# Shaping a minibinder against Legionella nuclease NucM

How does a small helical protein cover a broad, greasy surface while also satisfying the polar groups around its edge? This site on the target, the nuclease NucM from Legionella, offers aromatic and aliphatic side chains along its helices, bordered by loops with charged residues and exposed backbone. A 94-residue minibinder meets it mainly through helices 3 and 4.

Target sequence: MKIDKASLRGEPPNTAKGVVARAYLFMDEHYDLSLSSSQKKLFIAWNKAFKPSSWEREWASQVAMIEGYENSYITQWQKKANG

Starting binder: PAREALRVFEKHAGGDPVMRRKVRRLTELIEKIKELAKSELEEFMDLFWDLFMFAGSDPEVSDSELKTILSFLMLLPGIIPRSARERDEAAAAQ

Here is the predicted structure of the unmutated complex.
């Protein structure tokens, strides 16, 4: 049996990492998810490193219209990532 | 959008029995998504993380498949309301 299958997988794209980071940070604030200290640090770092794409910003706008709130990690990214 | 994200997760779980079990459990949690206890929401987010990392690291995953997963993730705060009043208060902006 070969062992080279899943071990040769790449990483998720940087933009996807940013989306996940911002969503998890928002969910943690919204629902108090008890994210570990190391997960929070990872997501904070990814948010800073991987700015929102035009796709993420556009989808976030549509989500806000549907659900009646905004994810400030996306809509106020400059403040959140630098503050 | 939940069903479509689950299809992407299942496709990229492939034959991995651990990941397939995680898809099955995530499906169960989605079926009662409006009624999740806090510990079940935490389990949901842990499962989602594991499945996202596994699918997103697959060299064959497409942009469209990733956007399907990410689109669902971004809708979660509106899908999982415990109280409309709590959401209104959290969404209140200066």
């Amino acid at each position: 049996m070969k062992i080279d299958k899943a071990s040769l997988r790449g990483e998720p794209p940087n933009t996807a990492k940013g989306v996940v980071a911002r969503a998890y940070l928002f969910m943690d604030e919204h629902y108090d998810l008890s994210l570990s200290s190391s997960q929070k640090k990872l997501f904070i770092a990814w948010n800073k490193a991987f700015k929102p794409s035009s796709w993420e910003r556009e989808w976030a706008s549509q989500v806000a219209m549907i659900e009646g709130y905004e994810n400030s990690y996306i809509t106020q990214w400059q403040k959140k990532a630098n503050g | 959008p939940a069903r479509e994200a689950l299809r992407v997760f299942e496709k990229h779980a492939g034959g991995d029995p651990v990941m397939r079990r995680k898809v099955r459990r995530l499906t169960e949690l989605i079926e009662k998504i409006k009624e999740l206890a806090k510990s079940e929401l935490e389990e949901f987010m842990d499962l989602f993380w594991d499945l996202f990392m596994f699918a997103g690291s697959d060299p064959e995953v497409s942009d469209s498949e990733l956007k399907t997963i990410l689109s669902f993730l971004m809708l979660l705060p509106g899908i999982i309301p415990r109280s409309a009043r709590e959401r209104d208060e959290a969404a209140a902006a200066q």

Nothing here is measured: structures and outcomes alike are computed predictions. Substitutions always belong to the binder, and each trial is compared with the baseline, meaning the best design so far.

## Trial 1: F52W/M74Q

What is your verdict on F52W/M74Q: is predicted binding tighter, looser or the same?

Prediction: Looser. On binder helix 4, M74 lies against target V19, W55, E56, W59 and A60. Glutamine keeps only V19 and W59, hydrogen-bonding to the latter. On helix 3, binder W52 retains the old phenylalanine's partners. A polar amide may suit methionine's largely nonpolar pocket poorly, though neither substitution is tested alone.

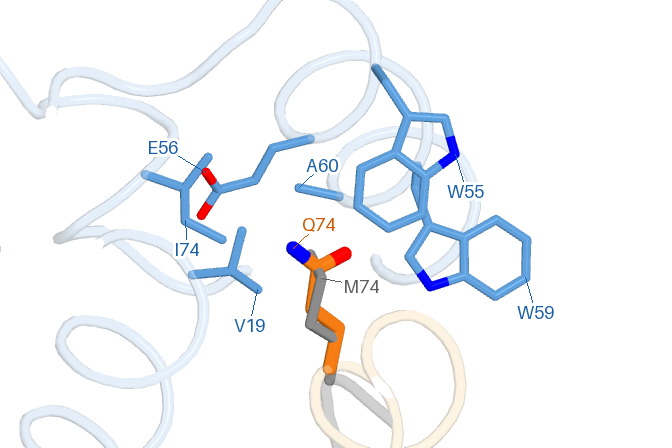
M74Q, with the old side chain gray, the new one orange, and target V19, W55, E56, W59, A60 and I74 blue. Each close-up shows one of several predicted models, with close polar atoms joined by dashes; the text counts only contacts that most of the models share.

## Trial 2: F52V/D58Y

Plainly put, is F52V/D58Y predicted to help or harm binding?

Prediction: It harms. Binder F52 spans target P12, A16 and V20, whereas the shorter valine reaches only P12. In a binder loop, D58 grazes target R9, and tyrosine finds no lasting partner. Reduced hydrophobic coverage is a plausible cause, even though binder M53 picks up target G10.

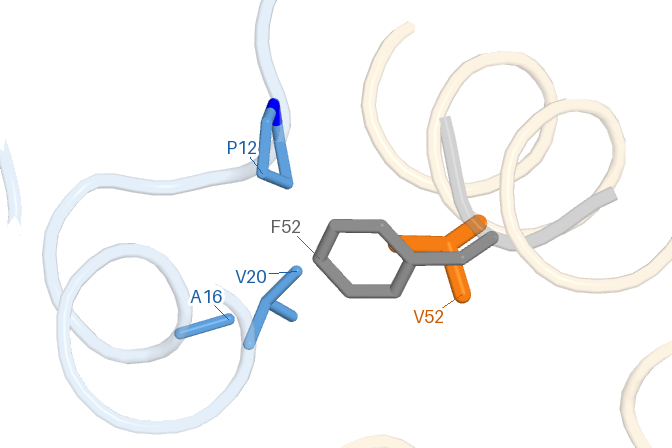
F52V beside target P12, A16 and V20.

## Trial 3: L70A

If you try L70A, what predicted effect on binding do you anticipate?

Prediction: A decline. L70, on binder helix 4, rests against target A16, V19 and W55. Alanine loses A16, and nearby binder M74 loses target W55. Leucine's bulk probably fills this space and supports its neighbor.

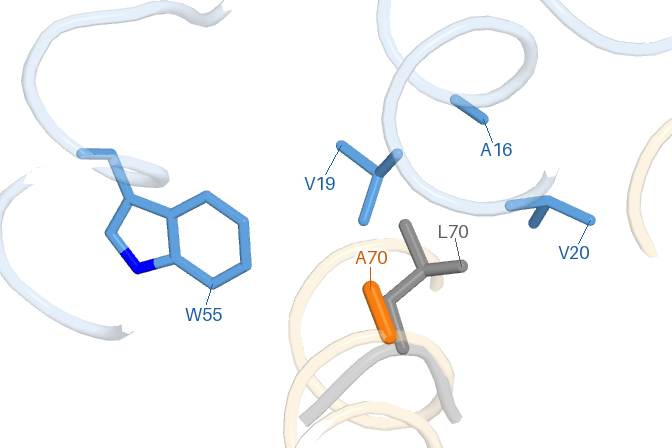
L70A among target A16, V19, V20 and W55.

## Trial 4: A55V/I80L

Is predicted binding tighter, looser or the same with A55V/I80L?

Prediction: About the same, so the baseline stands. Binder position 55, on helix 3, makes no stable contact either way. At loop position 80, leucine stays against target Y31 and adds target M27, but its backbone loses a hydrogen bond to Y31. These changes may offset each other.

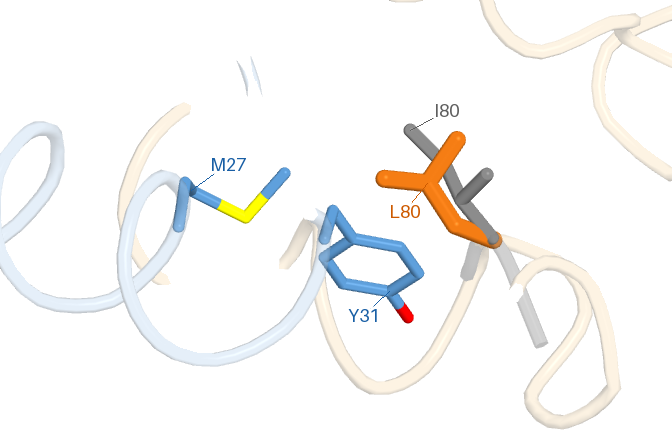
I80L with target M27 and Y31.

## Trial 5: F54Y/S71G

Does F54Y/S71G help or harm modelled binding?

Prediction: Neither, really, and the pair is set aside. On binder helix 3, Y54 loses the contacts that phenylalanine makes with target R9. On helix 4, binder G71 gives up packing against target W59 but keeps the backbone hydrogen bond, which needs no side chain.

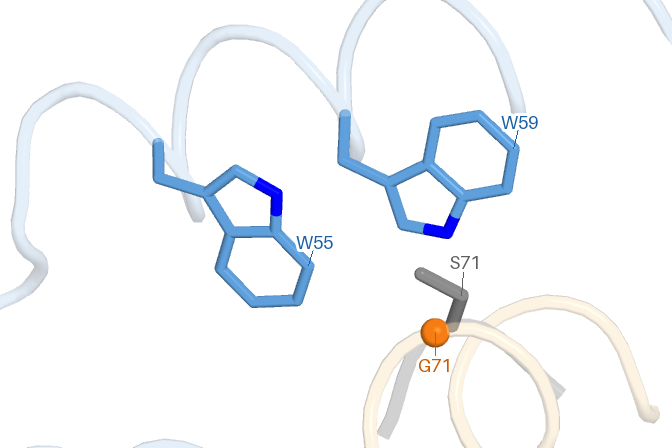
S71G near target W55 and W59.

## Trial 6: W49V/F52M

What would you expect W49V/F52M to do to computed binding?

Prediction: Weaken it. W49, on binder helix 3, nestles among target V20, Y24, L42, F43 and W46, while valine merely brushes V20. Binder M52 keeps target V20 but loses P12 and A16. Removing both aromatic side chains probably leaves this hydrophobic patch underfilled.

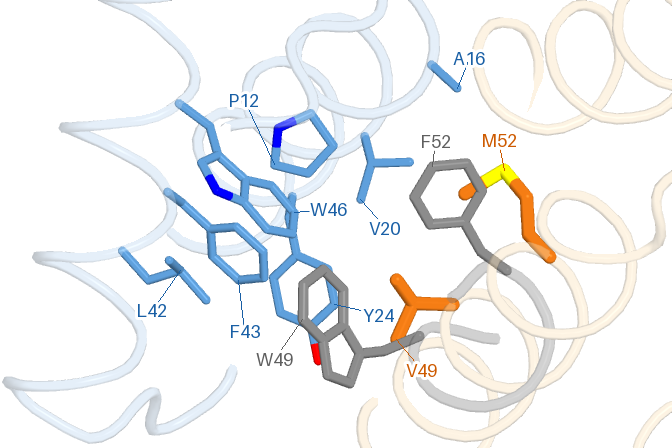
W49V/F52M facing target P12, A16, V20, Y24, L42, F43 and W46.

## Trial 7: E42D/W49F

Your verdict on E42D/W49F: tighter, looser or unchanged predicted binding?

Prediction: Tighter, and both helix 3 substitutions enter the baseline. Binder D42 hydrogen-bonds to the backbone as well as the side chain of target S34. Binder F49 keeps tryptophan's partners except target L42, and binder M53 now reaches target W46. Binder K38 trades its salt bridge with target D32 for a hydrogen bond to S34. The smaller side chains may seat the helix better, but the credit cannot be divided.

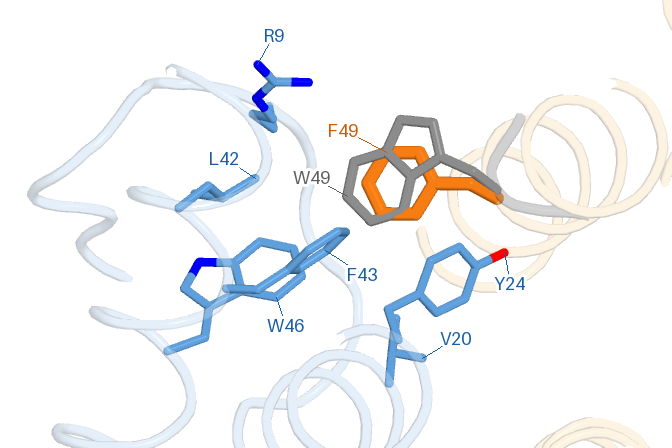
W49F with target R9, V20, Y24, L42, F43 and W46.

## Trial 8: D46S/G56A

In plain terms, does D46S/G56A help or harm predicted binding?

Prediction: Neither, really, so neither is kept. On binder helix 3, S46 loses a glancing contact with target Q39, while the methyl group of binder A56 meets target P12. Losses elsewhere, including binder M53 against target W46, may cancel that gain.

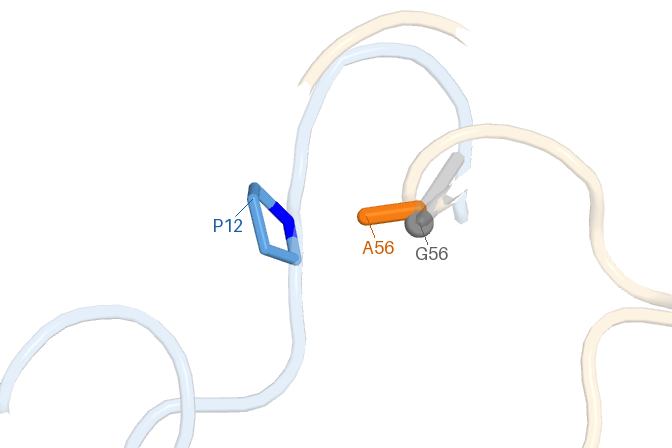
G56A next to target P12.

## Trial 9: P1M/F54Y

If you try P1M/F54Y, what modelled outcome do you anticipate?

Prediction: An improvement, and both are carried forward. Binder F54 has no stable contact in this baseline, whereas Y54 lies against target R9 and hydrogen-bonds to it through the binder backbone. Binder M1 has no steady partner. F54Y loses those same contacts in trial 5, so its effect seems to depend on context, and a contribution from P1M cannot be excluded.

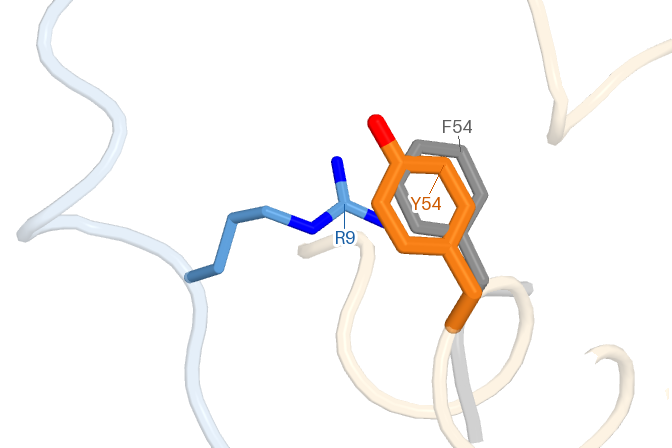
F54Y alongside target R9.

## Trial 10: L70Y

Does L70Y make predicted binding tighter, looser or no different?

Prediction: Looser. Tyrosine touches target A16, V19 and W55 just as leucine does, so the local contacts do not explain the result. Farther away, binder R85 loses its hydrogen bond to the target H30 backbone. Together with L70A, this suggests a preference for a medium-sized aliphatic side chain.

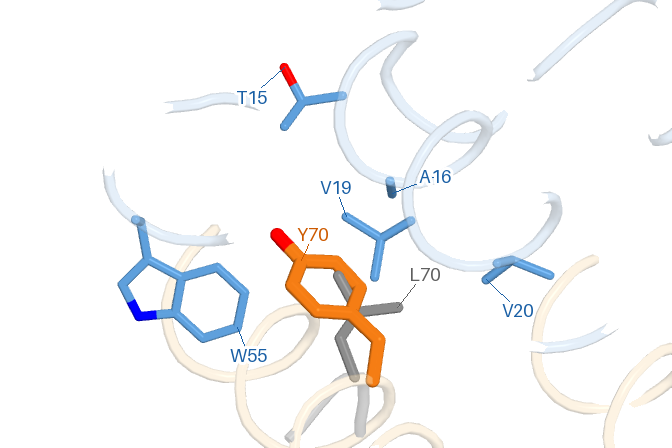
L70Y among target T15, A16, V19, V20 and W55.

## Trial 11: K67F/I80Y

Is K67F/I80Y expected to help or harm binding?

Prediction: It harms. On binder helix 4, F67 meets target W55 as lysine does. Binder Y80 stays against target Y31 but loses its backbone hydrogen bond, and binder S57 loses its bond to target G10. I80L also gives up the Y31 bond with no net penalty in trial 4, so that loss alone is an unconvincing explanation.

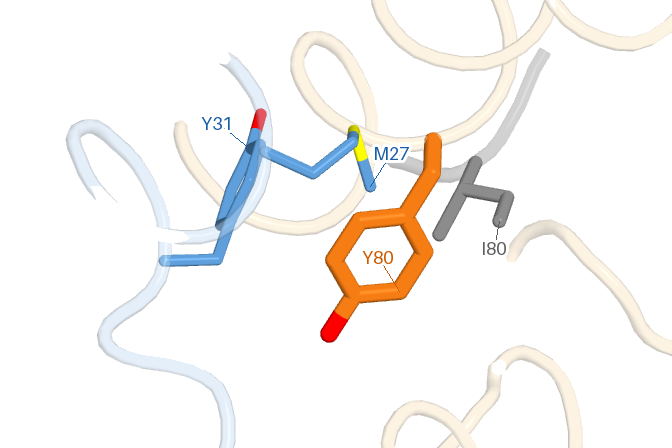
I80Y beside target M27 and Y31.

## Trial 12: D42H/L75M

What change in predicted binding would you anticipate from D42H/L75M?

Prediction: A decline. Binder H42 swaps aspartate's hydrogen bonds with target S34 for a bond to the target L33 backbone. On binder helix 4, L75 touches target W59, V63 and E67, but methionine keeps only W59. Either the altered polar network or the thinner packing could be responsible.

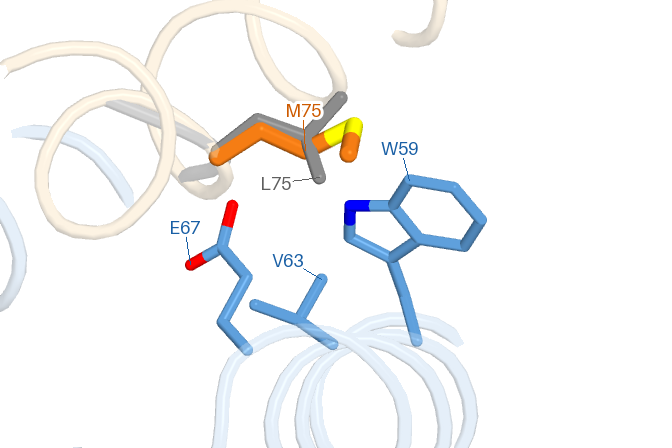
L75M with target W59, V63 and E67.

## Trial 13: M74F

What is your call on M74F: tighter, looser or the same computed binding?

Prediction: Far looser. The ring loses target A60 and reaches target I74, while its backbone bonds to target Y69. Nearby, binder L75 loses target V63, and binder G78 loses its backbone hydrogen bond to target E67. A rigid ring probably cannot follow flexible methionine into this pocket without displacing helix 4.

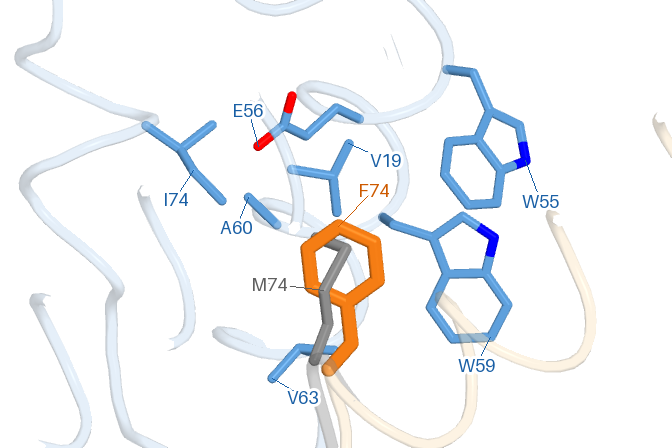
M74F amid target V19, W55, E56, W59, A60, V63 and I74.

## Trial 14: L70G/I80L

Put simply, does L70G/I80L help or harm modelled binding?

Prediction: It harms. Binder G70 loses target A16 and only skims V19 and W55, while binder L80 behaves as in trial 4. Given the L70A result, glycine is the likelier cause, since it removes the side chain entirely and tends to destabilize helices.

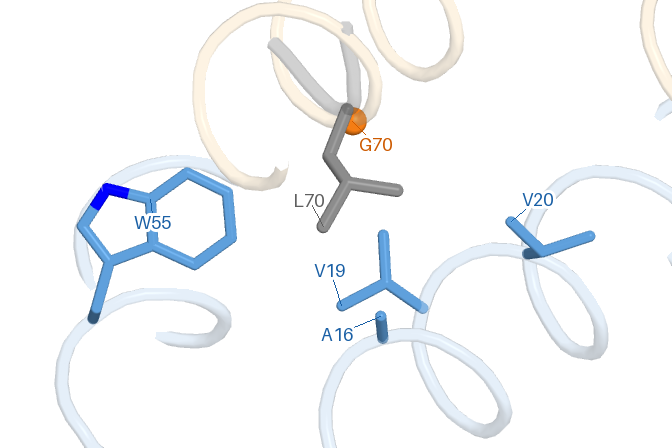
L70G opposite target A16, V19, V20 and W55.

## Trial 15: F48M/P77F

If you try F48M/P77F, how do you expect predicted binding to respond?

Prediction: It declines. Binder position 48, on helix 3, hardly meets target Y24 either way. On helix 4, binder F77 keeps proline's contacts and adds packing against target H30, Y31 and Y69. The contacts do not explain the decline: touching more residues need not mean fitting better.

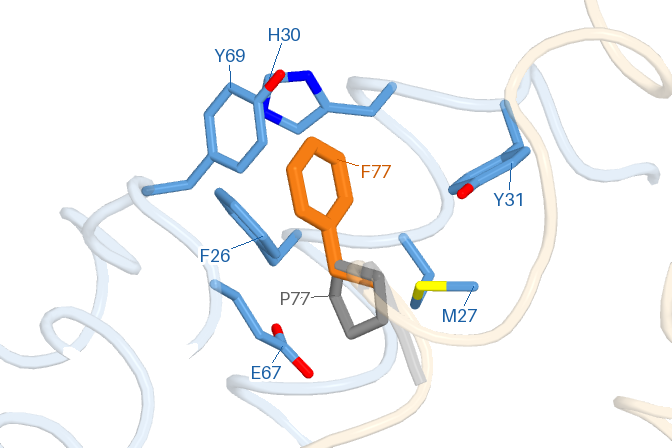
P77F with target F26, M27, H30, Y31, E67 and Y69.

## Trial 16: M45S/G56D

Tighter, looser or the same: how is M45S/G56D predicted to bind?

Prediction: Looser. On binder helix 3, M45 bridges target Y24, M27 and L33. Small, polar serine loses M27, and binder D42 loses part of its hold on target S34. Binder D56 only grazes target P13, A16 and K17. Lost hydrophobic packing may be to blame, though the added charge could contribute.

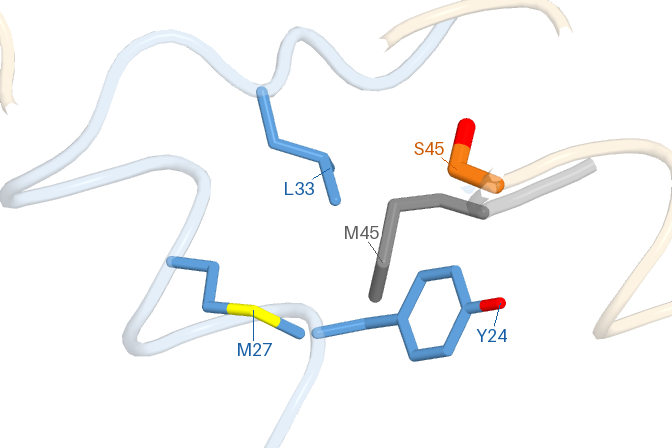
M45S near target Y24, M27 and L33.

## Trial 17: E86D

Does E86D help or harm predicted binding?

Prediction: It helps, and joins the baseline. Neither acid at this position on binder helix 5 makes steady target contact. However, binder R82 takes over from R85 in bonding to the target H30 backbone, and binder K38 regains a hydrogen bond to target S34. The effect appears indirect, perhaps through repositioning of the nearby arginines.

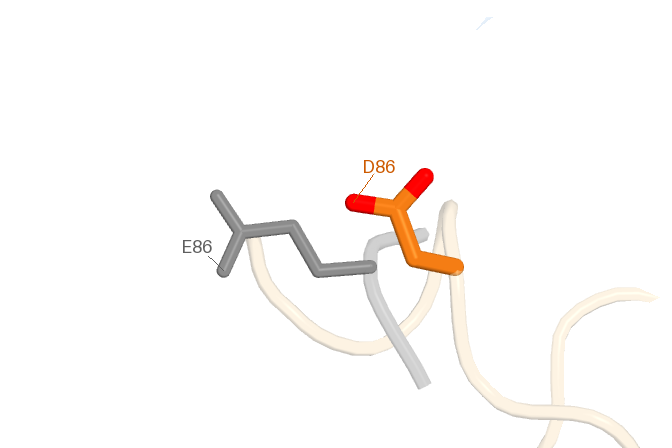
E86D, with no target residue close enough to be drawn.

## Trial 18: D42Y/G56R

What computed outcome would you anticipate from D42Y/G56R?

Prediction: A large decline. Binder Y42 abandons target S34 for L33 and the D32 backbone, and binder K38 loses its hydrogen bonds to that loop. Binder R56 brings positive charge close to target K17, while binder F52 loses target P12. A disrupted polar network and charge repulsion may both contribute.

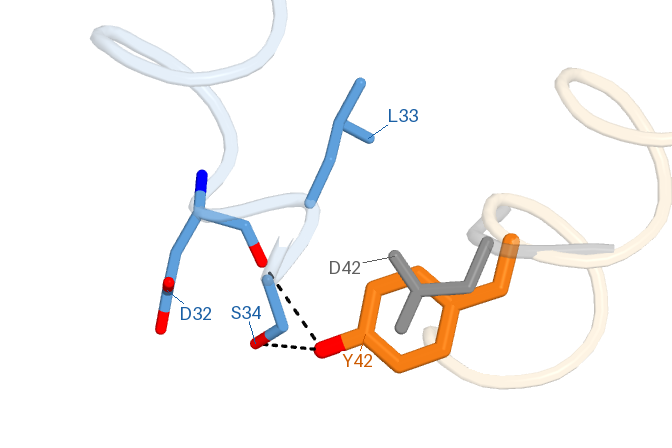
D42Y beside target D32, L33 and S34.

## Trial 19: A55G/R85M

Your verdict on A55G/R85M: is predicted binding tighter, looser or the same?

Prediction: Looser. Binder position 55 still just brushes target R9, and binder M85, on helix 5, rests against target Y31 as arginine does. The contacts offer no explanation, though glycine might loosen helix 3, or the lost charge might matter.

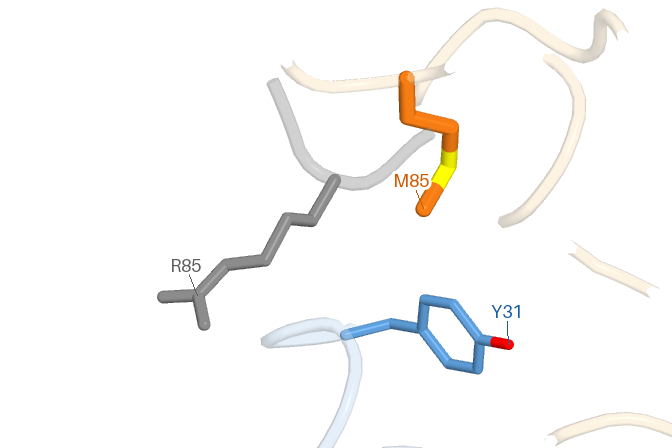
R85M near target Y31, with the old binder laid onto the new pose.

## What the predictions favor

The best design is the baseline from trial 17, which carries P1M/E42D/W49F/F54Y/E86D. It is predicted to bind far better than the starting design, and its interface is modelled with confidence.

Final binder: MAREALRVFEKHAGGDPVMRRKVRRLTELIEKIKELAKSELDEFMDLFFDLFMYAGSDPEVSDSELKTILSFLMLLPGIIPRSARDRDEAAAAQ

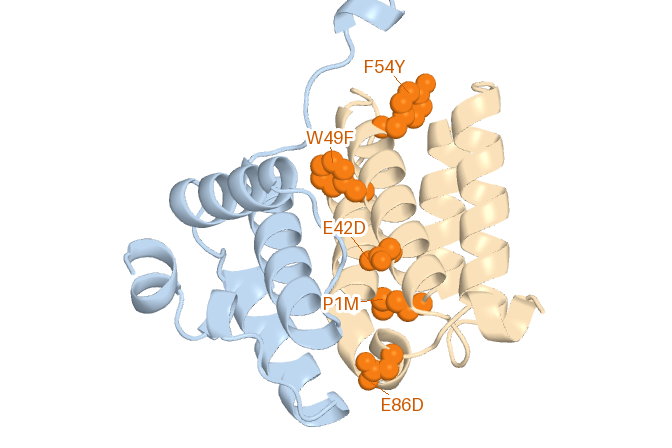
The whole final complex, with the target pale blue, the binder pale orange and side chains that differ from the start as orange spheres.

The predictions favor a hydrophobic core of closely fitted side chains. On binder helix 3, that means M45 against target Y24, M27 and L33, with phenylalanines at binder positions 49 and 52 flanking target V20. On helix 4, single substitutions give the clearest evidence, favoring medium-sized leucine at 70 and flexible methionine at 74, both against target V19 and W55.

At the rim, the models favor a short hydrogen-bonding aspartate at binder position 42, facing target S34. Binder Y54 against target R9 and the indirectly acting binder D86 also belong to the best design, although their roles are less certain.

The changes to avoid are shrinking binder position 70 and placing an aromatic ring at 70 or 74. Paired substitutions also argue, less directly, against small side chains at 45, 49 and 52, a polar one at 74, rings at 42, and positive charge at 56 near target K17.